User: The target is an ATP-cone domain-containing protein from an Oscillospiraceae bacterium.

Target sequence: MRIIKRSGQNEKFSLNKLRLSVTYASDRSGKPLNKGDLDVVVSEIMQIIGNRDSIKSVHIKMITAGVLYVLGFREISKQYSDFKV

Starting nanobody, numbered sequentially: QVQLVESGGGLVQAGGSLRLSCAASERIFRFYSMGWFRQAPGKEREFVAAIRAGDGSTDYADSVKGRFTISRDNNKNTISLQMNSLKPEDTAVYYCAAAKIGFDLRDLEFVDHWGQGTQVTVSS

Predicted structure:
């Protein structure tokens, strides 16, 4: 699956990059996710992304923030939404 | 089942009110933004209102702002559209719609689920 950036550039989707971005927001929140919760969060994100050839980076960011919020990780969701990179 | 079930349409005089409801499954209600589109005869289906999964933030078409209010009931897994100050131009079939969290419900291509539609007719 490819990620379409705001610049129009394509990059390959990386599950590790997704996990790192969530982990970064989690560490800034004061109540970091444990491994089990991180796995659940990532699993739900991947189910929503589904089987796509490509997806815009803005949609991945919005899905990630939304899943964190719905699962009760509101401060992590806020930290993730504030993260620009 | 991912079926959306609308109710509450009907005939009303201009200036009147109606309340539409849409019921969804628990998974739809939890992980999908939900809302309403409408389609008048001979026109394209147009966005009316949405309420986002998660934070419950709302979005409205300019033509209905101040007159229509979307709300959700997490206990009943329903959304509602309170339509006040109805005008003849609000006459349409109203469709309940759902898009996965993270996708903008305004964009028809992201709508994964549609209701069957309910007729709203506003007479002068």
């Amino acid at each position: 699956m490819r990620i379409i950036k705001r610049s129009g550039q394509n990059e390959k989707f990386s599950l590790n990059k997704l996990r790192l971005s969530v982990t970064y927001a989690s560490d800034r929140s004061g109540k970091p996710l444990n491994k089990g919760d991180l796995d659940v969060v990532v699993s739900e994100i991947m189910q929503i992304i589904g089987n796509r050839d490509s997806i815009k980076s803005v949609h991945i960011k919005m899905i990630t923030a939304g899943v964190l919020y719905v699962l009760g990780f509101r401060e992590i969701s806020k930290q993730y939404s504030d993260f620009k990179v | 089942q991912v079926q959306l079930v609308e109710s509450g349409g009907g005939l009303v005089q201009a200036g009147g009110s109606l309340r539409l409801s849409c019921a969804a499954s628990e998974r739809i209600f939890r992980f999908y933004s939900m809302g309403w589109f409408r389609q008048a005869p001979g026109k394209e289906r147009e966005f009316v209102a949405a309420i986002r999964a998660g934070d419950g933030s709302t979005d409205y078409a300019d033509s209905v702002k101040g007159r229509f209010t979307i709300s959700r009931d997490n206990n009943k897994n329903t959304i509602s559209l309170q339509m006040n100050s109805l005008k003849p131009e609000d006459t349409a079939v109203y469709y309940c719609a759902a898009a996965k969290i993270g996708f903008d419900l305004r964009d028809l291509e992201f709508v994964d689920h549609w209701g069957q539609g309910t007729q709203v007719t506003v007479s002068s």

All structures and outcomes here come from computed predictions, not measurements.

Is a nanobody mutant with serine in place of Gly54 and asparagine in place of Gly102 worth synthesizing for tighter binding?

Reply: No, it probably binds worse. Gly102 in CDR3 only grazes the target, whereas asparagine packs against target Met62 and hydrogen-bonds to its backbone. Position 54 in CDR2 stays peripheral. The binder's Ile101 trades target Ile48 for Val70, and CDR1 gains contacts, so the contacts don't readily explain the decline.

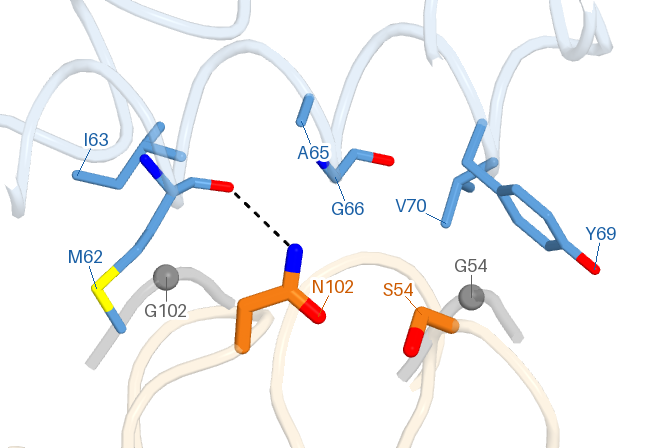
Asn102 and Ser54 near target Met62, Ile63, Tyr69 and Val70, with old side chains gray, new ones orange and target residues blue. Here and below, any dashes link polar atoms that lie close in one sampled model; only those that persist from model to model count as bonds in the text.

User: Do leucine in place of Phe31, valine in place of Gly54, threonine in place of Asp55 and glycine in place of Phe103 reduce affinity?

Reply: Yes, predicted affinity falls sharply, with no reliable binding pose. Originally, Phe31 in CDR1 rests on target Glu44 and Val70, Asp55 on Tyr69, and Phe103 on Arg52, His59 and Ile63. Losing both aromatic rings plausibly removes much of the packing, though no swap is isolated.

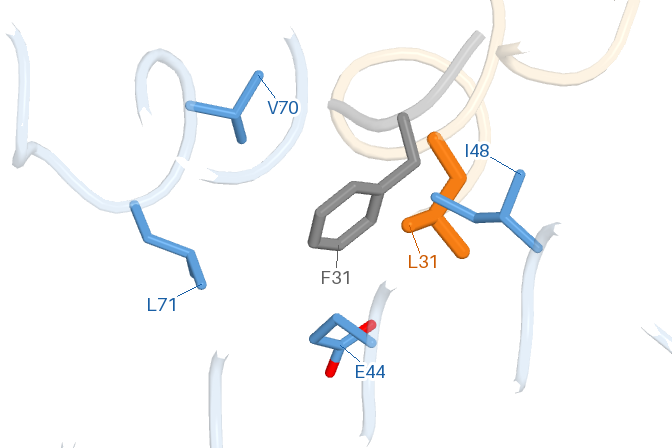
Leu31, overlaid on the earlier pose, near target Glu44, Ile48, Val70 and Leu71.

User: Give a verdict on leucine in place of Phe31 with valine in place of Ile101: tighter, looser or the same?

Reply: Much looser, by prediction, and the complex becomes uncertain. In the starting design, Ile101 lies against target Ile48 and Gly66. Both swaps stay hydrophobic but shrink the side chain, so they may underfill this nonpolar surface.

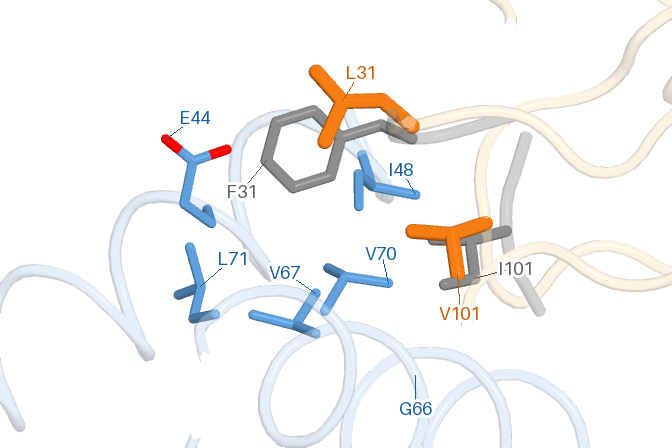
Val101 and Leu31 near target Ile48, Gly66 and Val70.

User: Would leucine in place of Met34 and glycine in place of Asp55 bind better or worse than the best design so far?

Reply: Neither; predicted binding is about the same, so the starting design stays. Position 34 has no consistent target contact either way. Glycine gives up most of Asp55's packing on target Tyr69, suggesting that the aspartate contributes little.

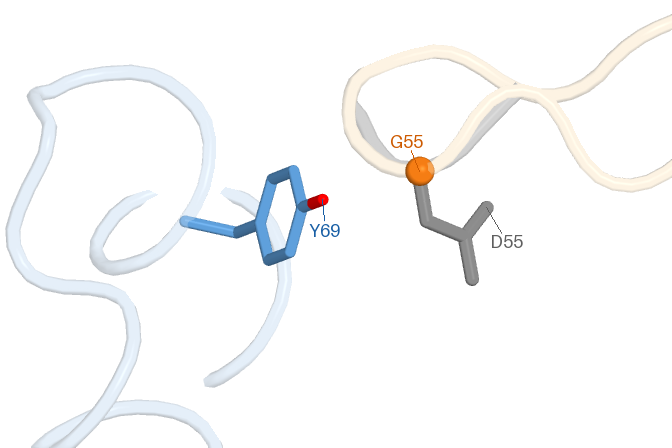
Gly55 beside target Tyr69.

User: Is it worth making a mutant with leucine in place of both Phe31 and Phe110, and serine in place of both Ala53 and Gly54?

Reply: No, it probably binds far worse, and no trustworthy pose emerges. Ala53 and Gly54 have little contact to lose, but Phe110 in CDR3 packs against target His59. Leucine lacks the flat ring that suits a histidine neighbor, although the recurring loss of Phe31 could be enough.

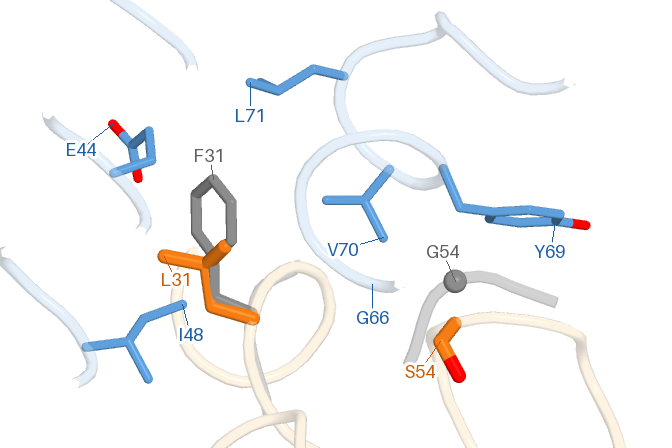
Leu31 and Ser54 near target Glu44, Tyr69 and Val70.

User: Does affinity drop with aspartate in place of both Arg27 and Gly54, threonine in place of Arg30 and asparagine in place of Lys100?

Reply: Yes, it seems to drop steeply, leaving no dependable pose. Arg27 forms a salt bridge with target Glu44, which aspartate could repel. Arg30 leans on target Val70 and Lys100 on Ile48. Asparagine removes a positive charge near target Arg52, but shorter polar residues may miss the packing these long side chains provide.

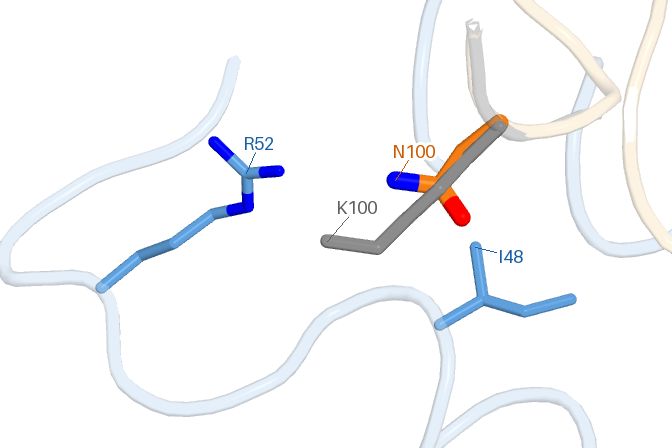
Asn100, overlaid on the earlier pose, near target Ile48 and Arg52.

User: Tighter, looser or the same with glutamate in place of Arg27, proline in place of Arg30, threonine in place of Gly102 and leucine in place of Phe110?

Reply: Far looser in the prediction, without a credible pose. Position 27 again turns acidic, and the side chains resting on target Val70 and His59 both shrink. Proline and threonine may also restrict their loops. Any of these could contribute.

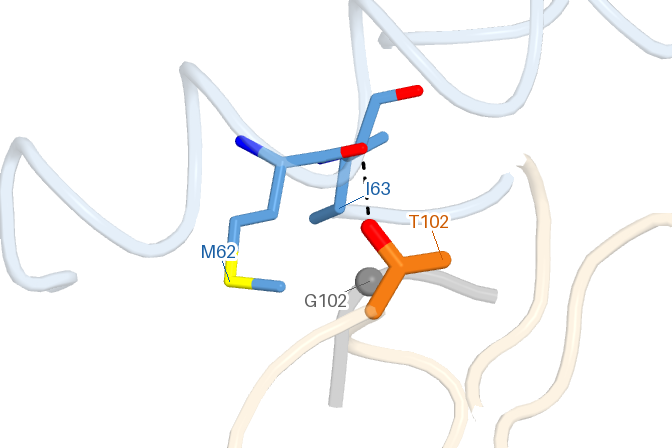
Thr102 near target Met62 and Ile63.

User: Is binding better or worse with phenylalanine in place of Arg27, proline in place of Asp55, tyrosine in place of Phe110 and isoleucine in place of Val111?

Reply: Better, as modelled, and this mutant becomes the best design so far. Phe27 has no stable target contact, so the salt bridge to target Glu44 appears dispensable. Pro55 keeps the packing on target Tyr69, Tyr110 keeps a ring on His59, and position 111 still makes no lasting contact. Proline may stiffen CDR2 and sit well against an aromatic ring, but the gain belongs to the four swaps together.

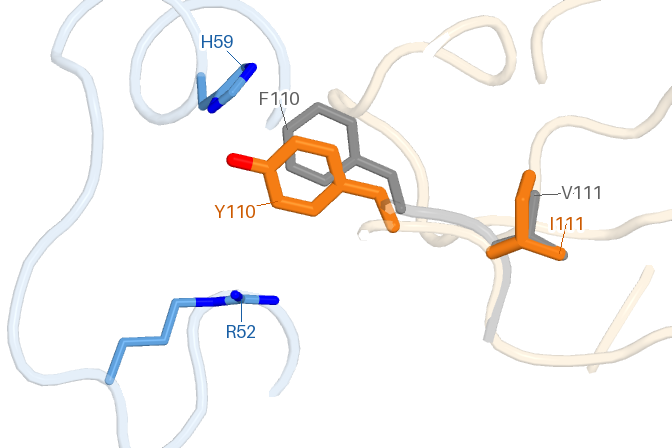
Tyr110 and Ile111, shown with target Arg52 and His59.

User: On that new background, is tryptophan in place of Arg30 with tyrosine in place of Ile101 worth synthesizing?

Reply: No, it is expected to bind far worse, and its placement is unreliable. Arg30 and Ile101 sit against the target helix bearing Val70 and Gly66. A glycine lets the binder approach closely, so a bulky ring at 101 may not fit, though the tryptophan could also be responsible.

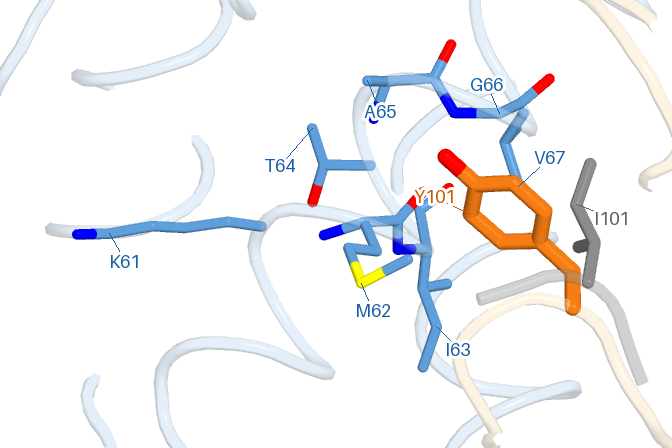
Tyr101, overlaid on the earlier pose, near target Met62, Ile63 and Gly66.

User: Do threonine in place of Ser57 and valine in place of Ala99 reduce affinity?

Reply: No, predicted affinity increases, and both swaps join the best design so far. Neither position, in CDR2 and CDR3 respectively, touches the target consistently before or after, so their contacts don't explain it. These beta-branched residues might steady the loops.

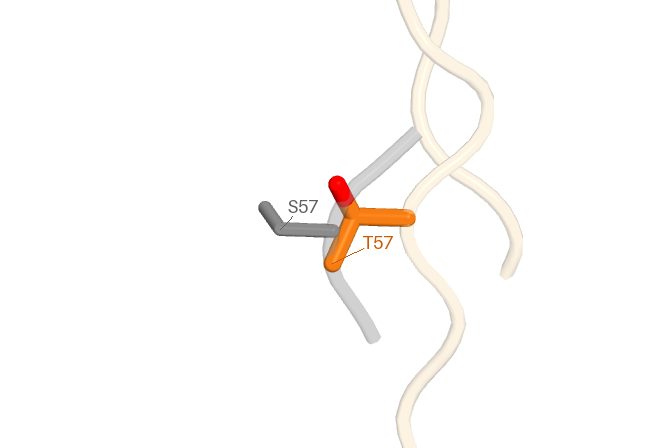
Thr57, with no target residue close enough to draw.

User: What is the verdict on isoleucine in place of both Phe31 and Lys100, valine in place of Ile101 and tyrosine in place of Phe103?

Reply: Much looser, as computed, with no convincing pose. In the best design so far, Phe31 nestles among target Glu44, Ile48, Val67, Val70 and Leu71, while Ile101 covers Gly66. Smaller residues may leave gaps there. The other swaps alter the packing on target Ile48 and add a hydroxyl to the ring that meets Ile63, so the cause remains open.

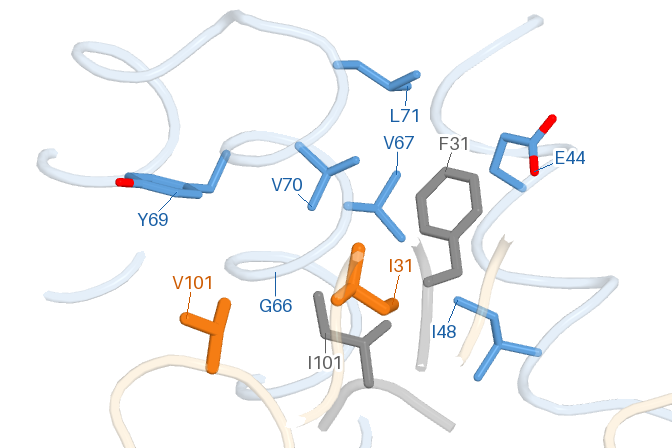
Ile31 and Val101 near target Ile48, Gly66, Val67 and Val70.

User: Better or worse with glycine in place of Pro55, serine in place of Thr57, alanine in place of Val99 and phenylalanine in place of Tyr110?

Reply: Far worse, the prediction says. Gly55 only brushes target Tyr69, Phe110 still meets His59, and positions 57 and 99 still lack regular contacts. The binder's Lys100 even moves away from the like charge of target Arg52. These modest changes hardly explain the drop, but the mutant undoes the helpful Thr57 and Val99 pair and may loosen the loops.

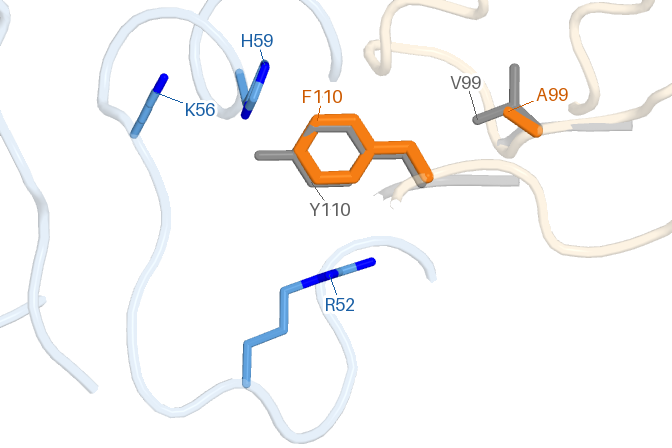
Phe110 and Ala99, shown with target Arg52, Lys56 and His59.

User: Would histidine in place of Phe31 and phenylalanine in place of Lys100 be worth making?

Reply: No, it probably binds far worse. His31 hydrogen-bonds to target Glu44 and keeps Ile48 and Val70, but loses Val67 and Leu71. Phe100 spreads across target Ile48, Ile63, Gly66 and Val67. The binder shifts, bringing Phe27 onto the target while pulling Pro55 off Tyr69, Ile101 off Gly66 and Phe103 off Arg52. The new contacts apparently fail to compensate.

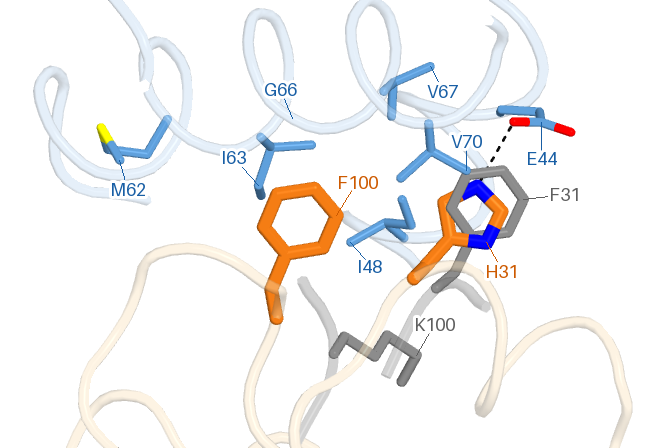
His31 and Phe100 near target Glu44, Ile48, Ile63 and Val67.

User: Is affinity reduced by arginine in place of Phe31, alanine in place of Gly54, aspartate in place of Pro55 and glutamate in place of Phe103?

Reply: Yes, it seems greatly reduced, and the pose is unresolved. Arg31 could in principle pair with target Glu44, and Glu103 with Arg52. However, both replace rings that also cover hydrophobic target residues, such as Val70 and Ile63, where burying a charge would likely be costly.

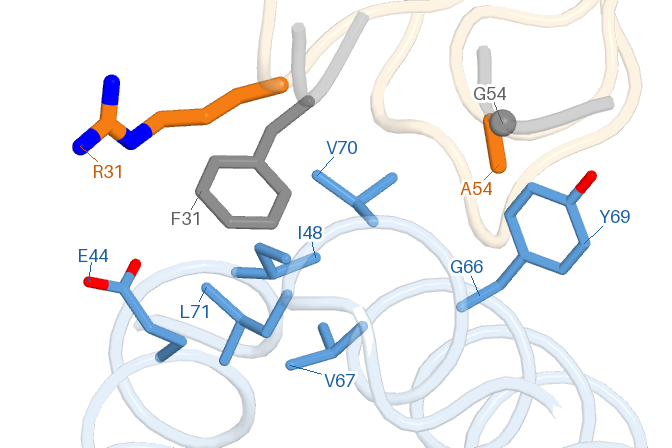
Arg31 and Ala54, overlaid on the earlier pose, near target Glu44, Tyr69 and Val70.

User: And leucine in place of both Arg30 and Phe31: tighter, looser or the same?

Reply: Predicted to be much looser. Leu30 scarcely reaches target Val70, where arginine packed. Leu31 retains only Val70, losing Glu44, Ile48, Val67 and Leu71. This suggests that hydrophobicity is not enough without reach and shape.

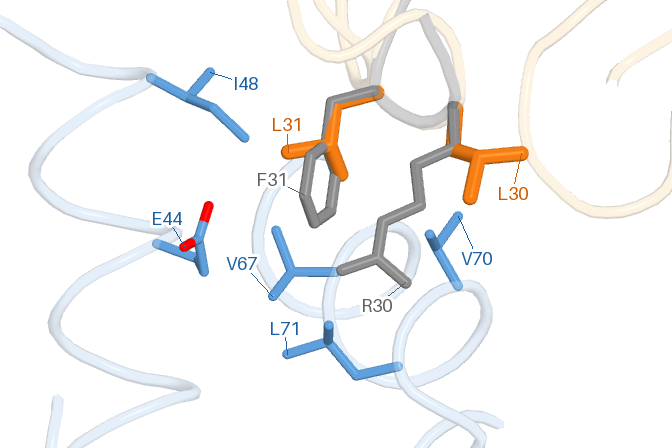
Leu31 and Leu30 near target Glu44, Ile48, Val67, Val70 and Leu71.

User: Would methionine in place of Gly54, phenylalanine in place of Pro55, threonine in place of Ile101 and aspartate in place of Phe103 bind better or worse?

Reply: Far worse, by prediction, with no well-defined pose. CDR2 gains bulk where it meets target Tyr69, while CDR3 swaps its nonpolar cover of Gly66 and Ile63 for smaller polar groups. Crowding, lost packing or both could account for it.

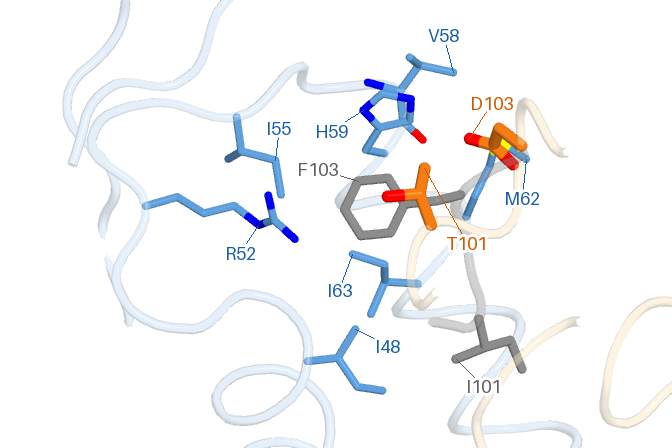
Thr101 and Asp103, overlaid on the earlier pose, near target Arg52, His59 and Ile63.

User: Which design is best overall, and what does this target want?

Reply: The best carries Phe27, Pro55, Thr57, Val99, Tyr110 and Ile111. It is predicted to bind far better than the start, with moderate confidence in its interface.

Final sequence: QVQLVESGGGLVQAGGSLRLSCAASEFIFRFYSMGWFRQAPGKEREFVAAIRAGPGTTDYADSVKGRFTISRDNNKNTISLQMNSLKPEDTAVYYCAAVKIGFDLRDLEYIDHWGQGTQVTVSS

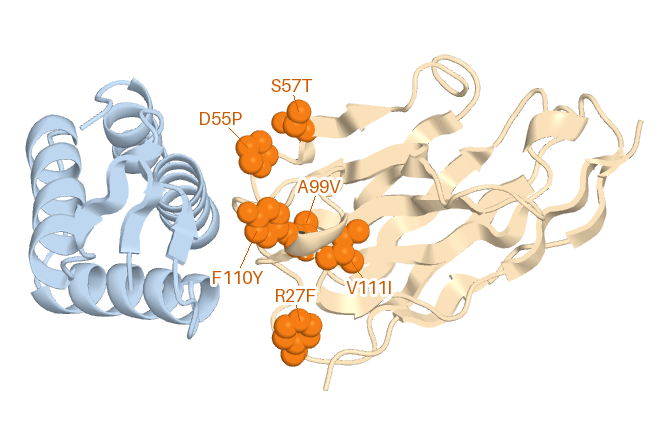
The final complex, with the target pale blue, the binder pale orange and side chains that differ from the start as orange spheres.

The predictions favor close packing against the target's helices. Keep Phe31 on the patch formed by target Glu44, Ile48, Val67, Val70 and Leu71, and Phe103 against Arg52, His59 and Ile63. They also favor medium-sized, nonpolar Ile101 over target Gly66, an aromatic at 110 against His59, and the long side chains of Arg30 and Lys100 on Val70 and Ile48. Pro55 beside target Tyr69 belongs to the best combination, as do Thr57 and Val99, which may help indirectly.

Avoid shrinking or charging the phenylalanines, resizing Ile101, or trading packing for a hydrogen bond. Every mutant that replaces Phe31, Ile101 or Phe103 is predicted to bind far worse, but swaps always come in groups, so each position's importance is an inference.